The surface covered by this nanobody is a stretch of β-strands and adjoining loops on a DUF2642 domain-containing protein from Bacillales. Phenylalanine, valine and histidine side chains offer places to pack, and acidic and basic residues lie around them. All structures and binding outcomes described here come from computation, not from measurement.

The target sequence: MQNQAPQMITIIDPYVYQTLQTVIGKDLVIQTTRDTVRGNLTDVKPDHIVLKANGDSVFFIRIQQIVSIMPDND

The starting nanobody (VHH): EVQLLESGGGEVQPGGSLRLSCAASGFTLSDYFMHWYRQAPGKQREWVSTITDSGKIYYAESVKGRFTISRDNAKNTLYLQMSSLRAEDTAVYYCARQDSDIGPSFVWGQGTLVTVKP

Computed backbone of the complex, before any changes:
């Protein structure tokens, strides 16, 4: 048995990942536990997503931190 | 103390190659998303490449096919192999540790200058 440093156990909502896969390429508003981010969803992985914001800013967001996903259709 | 120390910058001819290193101390590099950024004179810092804690790799479109990010976990060091260098690649290159899951909270190195000259 291996003793480990304290870790957070993450419960992943299985439909968050599935939902995000359906909206690759779309402009989104992502609410996280800390902030709200706007951008184009360019990649979805089981543990994180990539958003490209205006001005070529790139955000790497862990899926476990996502609270809500909203279309940004203007 | 958490520190990032870049090295390997210098002058190179167009089409040449350089390898940048970023030695990390005070933390385990593979526990974090690690980034390379660059800043040309008079311009804002520009994202170049990322390697995630799980090893997934991303590149800015302007450097795809020419730059390769990697890490050596035994040496706790991040690398950027740059090939086919162009004048527009001239910049100070910074490595960065991402401290939050979102936003621009980074620990930055001091930077290393890359100059591509004719």
């Amino acid at each position: 048995m291996q003793n480990q440093a304290p870790q957070m156990i993450t419960i992943i909502d299985p439909y968050v990942y599935q939902t995000l896969q359906t909206v690759i390429g779309k402009d989104l508003v992502i609410q996280t536990t800390r902030d709200t981010v706007r951008g184009n969803l360019t990649d979805v992985k089981p543990d994180h997503i990539v958003l490209k914001a205006n001005g070529d800013s790139v955000f790497f967001i862990r899926i476990q931190q996502i609270v809500s996903i909203m279309p940004d259709n203007d | 103390e958490v520190q990032l120390l870049e090295s390997g910058g210098g002058e190179v001819q167009p089409g040449g190659s350089l390898r940048l290193s970023c030695a990390a101390s005070g933390f385990t590099l593979s526990d974090y998303f690690m980034h390379w950024y660059r800043q040309a004179p008079g311009k804002q810092r520009e994202w170049v490449s990322t390697i995630t804690d799980s090893g997934k790799i991303y590149y800015a479109e302007s450097v795809k096919g020419r730059f390769t990010i990697s890490r050596d976990n035994a040496k706790n060091t991040l690398y950027l192999q740059m090939s086919s260098l162009r004048a527009e690649d001239t910049a100070v290159y910074y490595c960065a540790r991402q401290d939050s899951d979102i936003g621009p909270s980074f620990v930055w190195g001091q930077g290393t200058l890359v100059t591509v000259k004719p």

Residues are numbered sequentially along each chain, not by an antibody scheme. In the starting model, the target's Phe60 is surrounded by the binder's Phe33 and His35 (CDR1), Trp47 (framework), and Thr50 and Tyr58 (CDR2). CDR2 also faces the target's Lys45, Asp47, His48 and Arg62, while CDR3 reaches toward its Asp35, Val37 and Gln65. Each design is made from, and compared with, the best one so far, called the baseline.

The D53R/D101N design is predicted to bind less well than the starting baseline. Asp53 in CDR2 forms a salt bridge with target Arg62, and Asp101 in CDR3 rests against target Gln65. The variant cannot be placed reliably, so its contacts are unknown. Arginine would turn an ion pair into a repulsion, a plausible cause, but the two mutations are not separated here. Neither is kept.

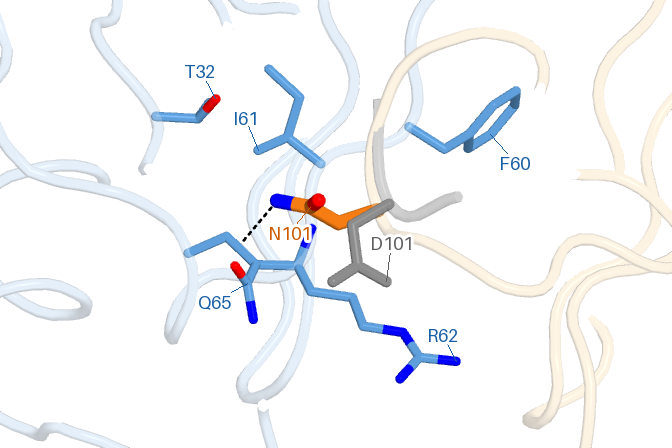
D101N near target Thr32, Arg62 and Gln65, with the old side chain in gray, the new one in orange and target residues in blue. These views use one predicted model apiece and draw its polar contacts as dashes; the text follows the consensus of the predictions, so the two can differ.

Y58F likely makes a poorer binder than the baseline. The binder's Tyr58 hydrogen-bonds to target Asp43 and His48, and packs against these residues as well as Val50 and Phe60. Phenylalanine retains the ring and lacks only the hydroxyl, yet no convincing complex emerges. This suggests that the hydrogen bonds matter, and tyrosine stays.

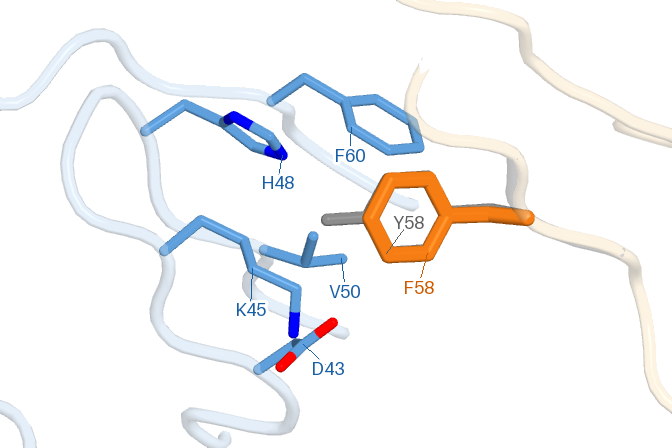
Y58F laid onto the baseline pose, among target Asp43, His48, Val50 and Phe60.

Predicted affinity after Y58N is reduced. Asparagine can make hydrogen bonds, but it is probably too short to reach the tyrosine's partners, and it has no ring to cover target Val50 and Phe60. Its binding geometry is uncertain. Polarity alone appears insufficient here, and the baseline stands.

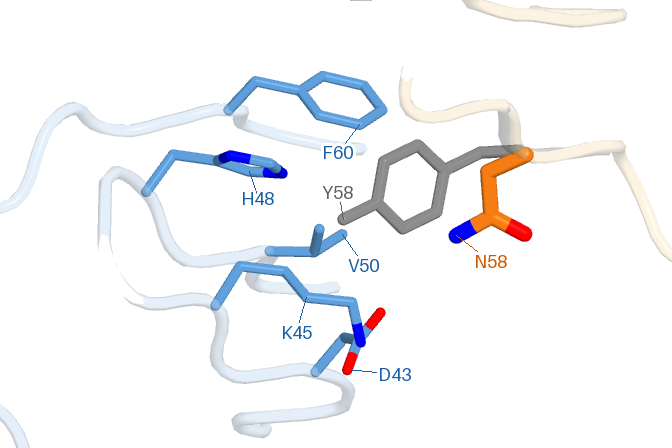
Y58N superimposed on the baseline pose, with target Asp43, His48, Val50 and Phe60.

Set against the baseline, D101K/I102L is computed to bind more weakly. In CDR3, Asp101 touches target Gln65, and Ile102 lies against target Thr32, Asp35, Val37 and Ile61. The variant has no dependable pose. A charge reversal is chemically more drastic than an exchange of aliphatic isomers, which makes lysine the likelier suspect, though this is unproven. The pair is dropped.

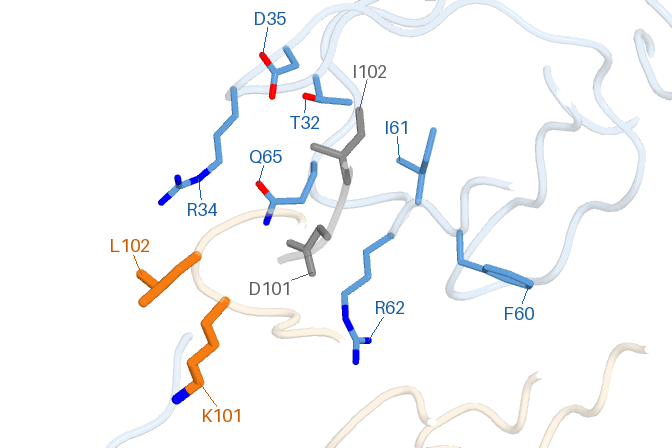
D101K/I102L laid onto the baseline pose, near target Arg34, Asp35, Ile61 and Gln65.

With T50F/Q98F, the nanobody is likely a weaker binder. Both positions address target Phe60: Thr50 packs against it, and Gln98 in CDR3 hydrogen-bonds to its backbone. A phenylalanine side chain cannot make that bond, and two added rings may crowd the site, although the modelled complex is too uncertain to show either effect. The baseline is retained.

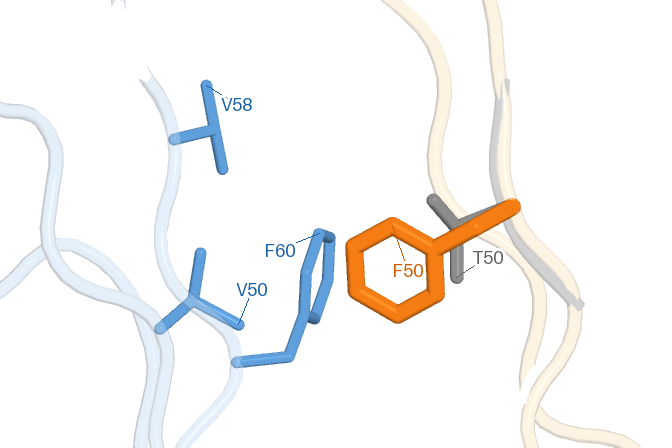
T50F overlaid on the baseline pose, beside target Val50, Val58 and Phe60.

Expected affinity after K56D is greatly improved. Lys56 in CDR2 packs against target Lys45 and His48, bringing two positive charges together. Aspartate preserves the packing and removes that repulsion, although it sits near the target's negative Asp47. Elsewhere, binder Thr52 gains contact with target His48, and binder Ile102 leaves target Val37. No new salt bridge appears, so relief of the lysine pairing is the simplest inference. This design becomes the baseline.

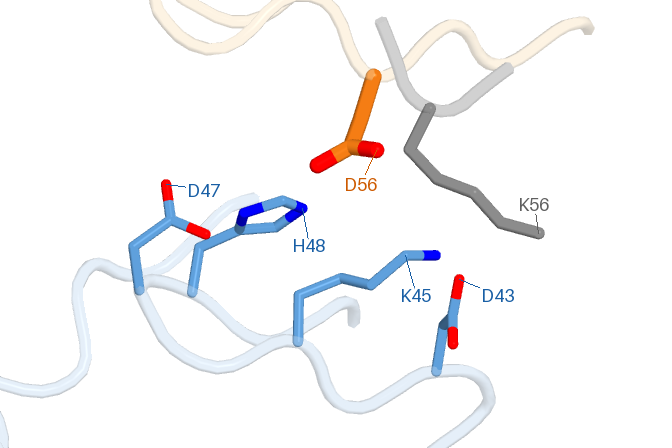
K56D with target Asp43, Lys45, Asp47 and His48.

The D53Y design is judged, in the model, to bind worse than this baseline. The binder's Asp53 lies close to the like charge of target Asp47 but pairs with target Arg62. Tyrosine packs against both and hydrogen-bonds to the side chain and backbone of Asp47. Binder Ser54 also gains a bond to that aspartate, while binder Asp56 loses its packing against target Lys45. The added contacts apparently do not repay the lost salt bridge and packing, so Asp53 remains.

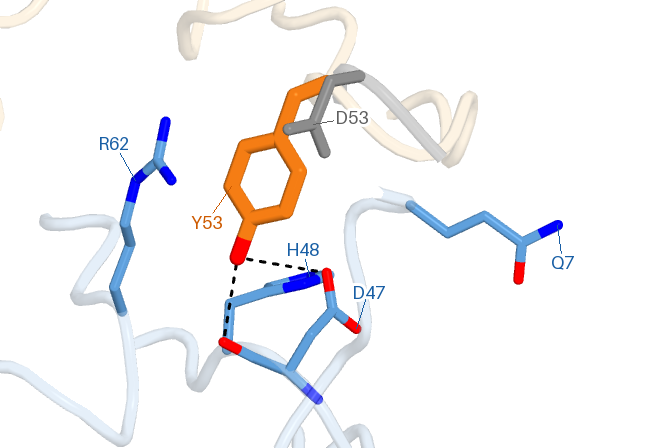
D53Y with target Gln7, Asp47, His48 and Arg62.

S54T/D56F is likely on par with the baseline. In CDR2, Ser54 only grazes target Asp47, whereas threonine hydrogen-bonds to it. Phe56 packs against target Lys45 and His48 as aspartate does, without a charge near Asp47. Unless the mutations offset each other, position 56 seems to depend more on avoiding positive charge than on carrying a negative one. Neither is adopted.

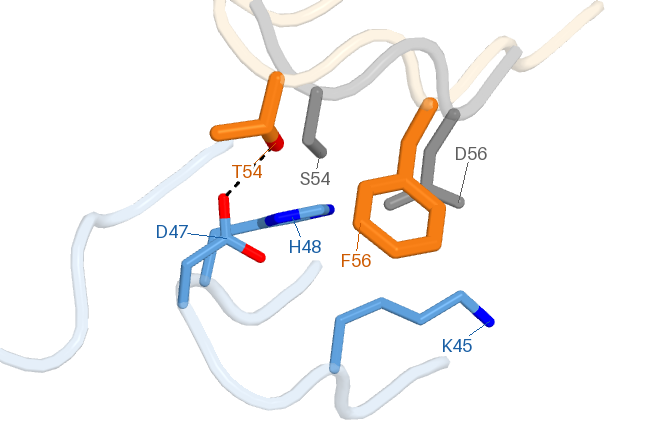
S54T/D56F beside target Lys45, Asp47 and His48.

Modelled affinity after F33Q is sharply reduced. Phe33 in CDR1 contacts target His48, Phe60 and Arg62, all of which have flat groups suited to packing against an aromatic ring. A flexible, polar glutamine probably cannot supply that shared surface, and the variant finds no well-defined placement. Phenylalanine is kept.

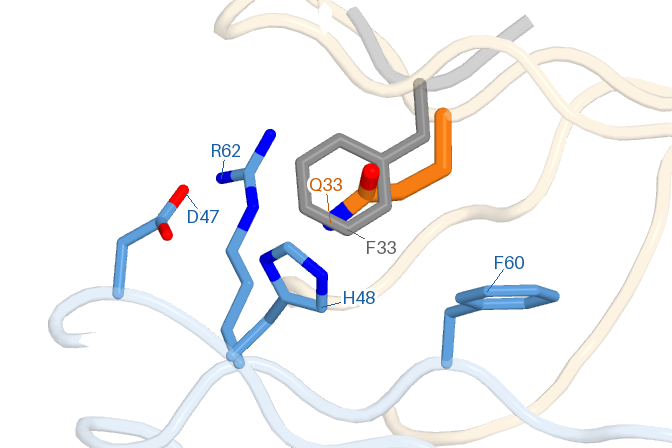
F33Q among target Asp47, His48, Phe60 and Arg62.

Compared with the baseline, S100D is predicted to bind better. Neither serine nor aspartate makes a persistent target contact at this CDR3 position, so the contacts do not explain the gain. Longer-range attraction to the target's Arg34 and Arg62 is one possibility. Asp100 joins Asp56 in the baseline.

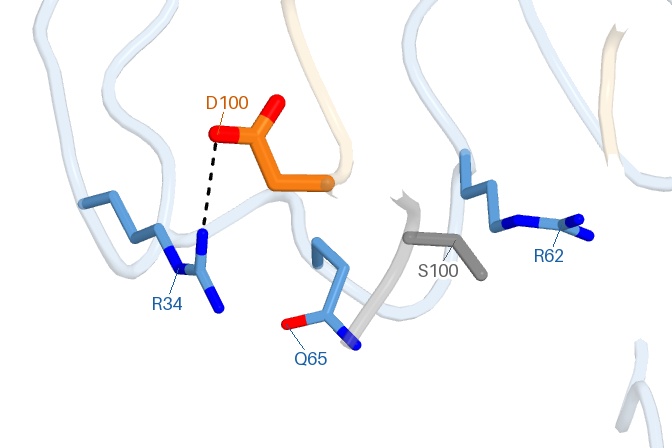
S100D with target Arg34, Arg62 and Gln65.

T50W/T52G likely gives a far poorer binder. These CDR2 threonines lie against target Phe60 and His48, respectively. Tryptophan may overfill the first site, as phenylalanine may in T50F/Q98F, while glycine strips the side chain from the second. With no trustworthy pose and neither mutation tested alone, the loss cannot be apportioned. Both threonines stay.

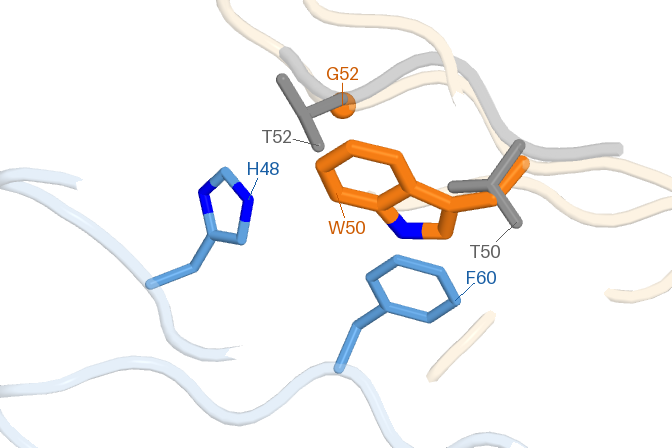
T50W/T52G beside target His48 and Phe60.

Computed affinity after D101G/I102L is improved. In the current baseline, binder Asp101 only brushes target Gln65, and Ile102 no longer holds a steady contact. Gly101 lightly touches target Arg34 and Asp35, and Leu102 settles against target Asp35, Val37 and Phe59. Binder Asp31 gains a backbone hydrogen bond to target Arg62, binder Asp100 bonds to target Gln65, and a close approach between binder Glu46 and the target's own Asp56 disappears.

Glycine may let CDR3 bend so that leucine reaches the hydrophobic side chains. The contrast with D101K/I102L suggests that context matters, though both the neighbouring residue and the baseline differ. The two mutations are carried forward together.

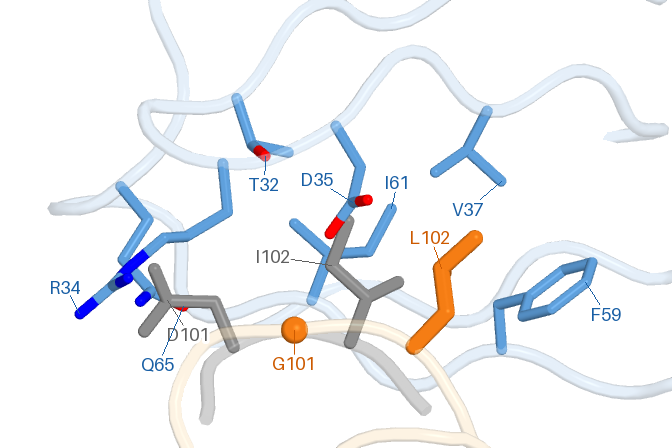
D101G/I102L with target Arg34, Asp35, Val37, Phe59 and Gln65.

Y58F, now assessed against this stronger-ranked baseline, is predicted to bind far worse. The binder's Tyr58 still hydrogen-bonds to target Asp43 and His48, and removing its hydroxyl again leaves the complex poorly defined. The gains elsewhere do not seem to make these bonds dispensable, and the mutation is set aside.

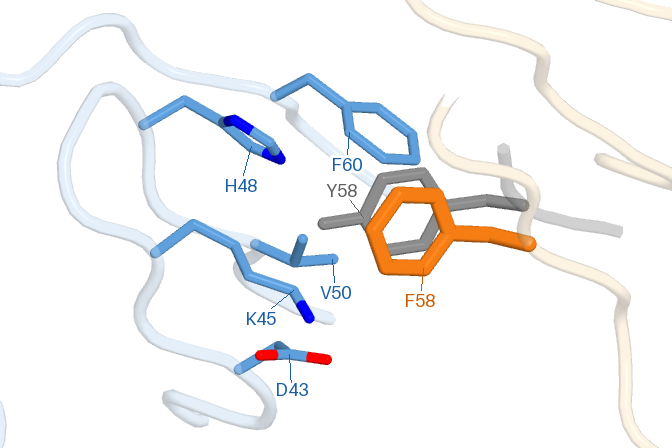
Y58F with target Asp43, Lys45, His48, Val50 and Phe60.

Y58K is likely a much weaker binder than the baseline. Lysine could in principle pair with target Asp43, but it lacks the ring that covers target Val50 and Phe60 and would bring positive charge near target Lys45. No reliable arrangement is found. Together with phenylalanine and asparagine, it suggests that the site needs both ring and hydroxyl, so Tyr58 remains.

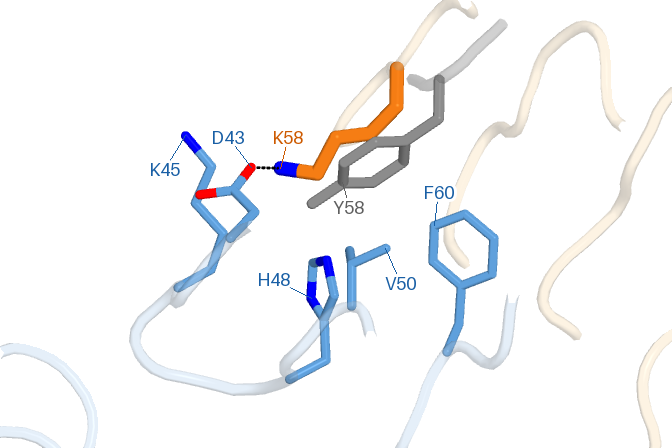
Y58K among target Asp43, Lys45, His48, Val50 and Phe60.

Predicted affinity after T52Y falls steeply. The binder's compact Thr52 rests against target His48, which also contacts binder Phe33, Asp56 and Tyr58. There is probably little room for another ring in this cluster, although the variant's pose is too uncertain to confirm a clash. The baseline is unchanged.

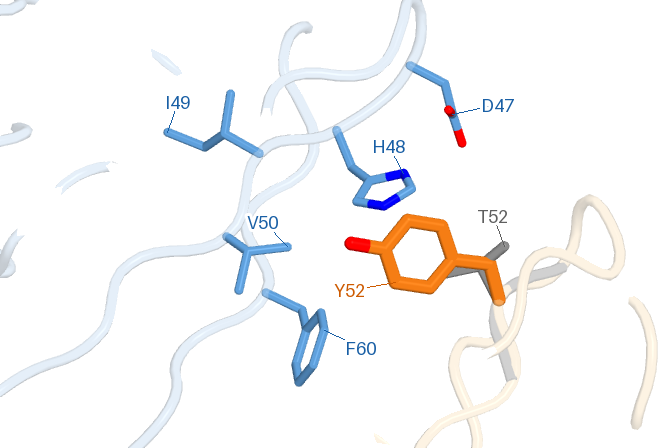
T52Y laid onto the baseline pose, near target Asp47, His48, Val50 and Phe60.

The T52Q/L102E design is computed to bind far less well than the baseline, and its contacts cannot be assigned. Glutamine puts a longer side chain where Thr52 fits against target His48. Glutamate puts a negative charge where Leu102 meets the target's acidic Asp35 and nonpolar Val37 and Phe59. Either mismatch could account for the loss, and neither mutation is kept.

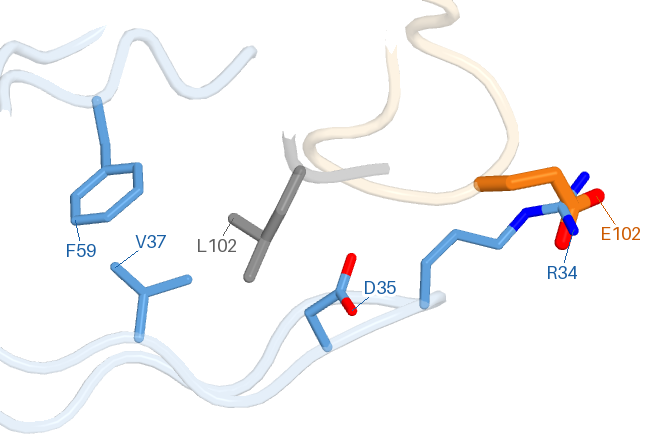
L102E superimposed on the baseline pose, with target Arg34, Asp35, Val37 and Phe59.

S54G likely binds about as well as the baseline. Binder Ser54 hydrogen-bonds to target Asp47 in the current model, whereas glycine makes no lasting contact, and binder Asp56 also slips away from target Lys45. The bond may be worth little because water can satisfy the same groups. With no advantage from the change, serine stays.

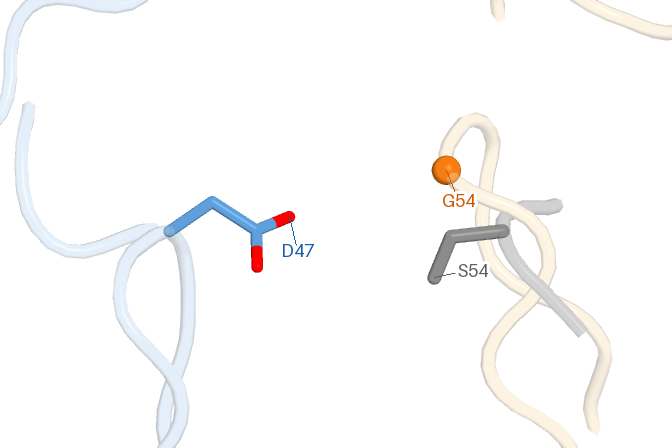
S54G beside target Asp47.

Expected affinity after Y32L is essentially unchanged. Tyrosine and leucine at this CDR1 position both make only glancing contact with target Arg62. The hydrogen bonds from binder Asp31 to target Arg62 and from binder Asp100 to target Gln65 are lost, which suggests that neither is essential. The mutation is not carried forward.

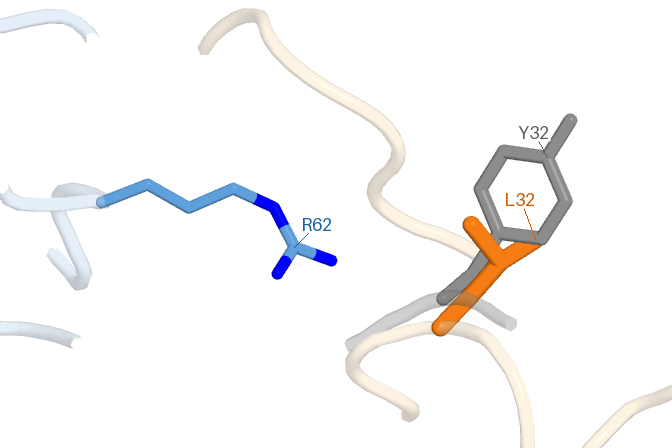
Y32L beside target Arg62.

The best design overall is K56D/S100D/D101G/I102L. It is predicted to bind far better than the start, and its interface is modelled with confidence.

Its sequence: EVQLLESGGGEVQPGGSLRLSCAASGFTLSDYFMHWYRQAPGKQREWVSTITDSGDIYYAESVKGRFTISRDNAKNTLYLQMSSLRAEDTAVYYCARQDDGLGPSFVWGQGTLVTVKP

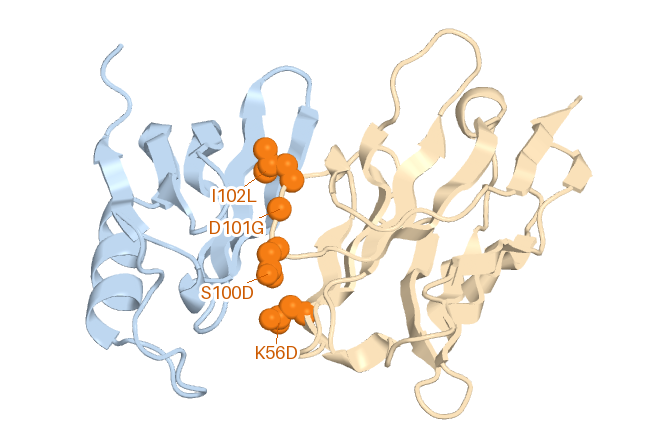
The whole final complex, with the target in pale blue, the binder in pale orange and the side chains that differ from the start as orange spheres.

The predictions favor a binder that closely surrounds the target's His48 and Phe60. On the nanobody, this means an aromatic ring at position 33 and a tyrosine at 58, whose hydroxyl reaches target Asp43 and His48. Binder His35, Trp47 and Gln98 complete the contacts around target Phe60, although none is varied alone. Compact threonines suit binder positions 50 and 52, and the evidence against bulk is clearest at 52.

Around this core, the predictions favor a binder aspartate at 53 to pair with target Arg62, no positive charge at 56 opposite target Lys45, and an aspartate at 100. In CDR3, glycine at 101 together with leucine at 102 brings a nonpolar side chain to target Val37 and Phe59. Binder positions 32 and 54 appear tolerant. The changes to avoid are those that remove a core ring or the Tyr58 hydroxyl, crowd the threonine sites, give up the salt bridge or, less certainly, place a lysine at 101 or an acid at 102.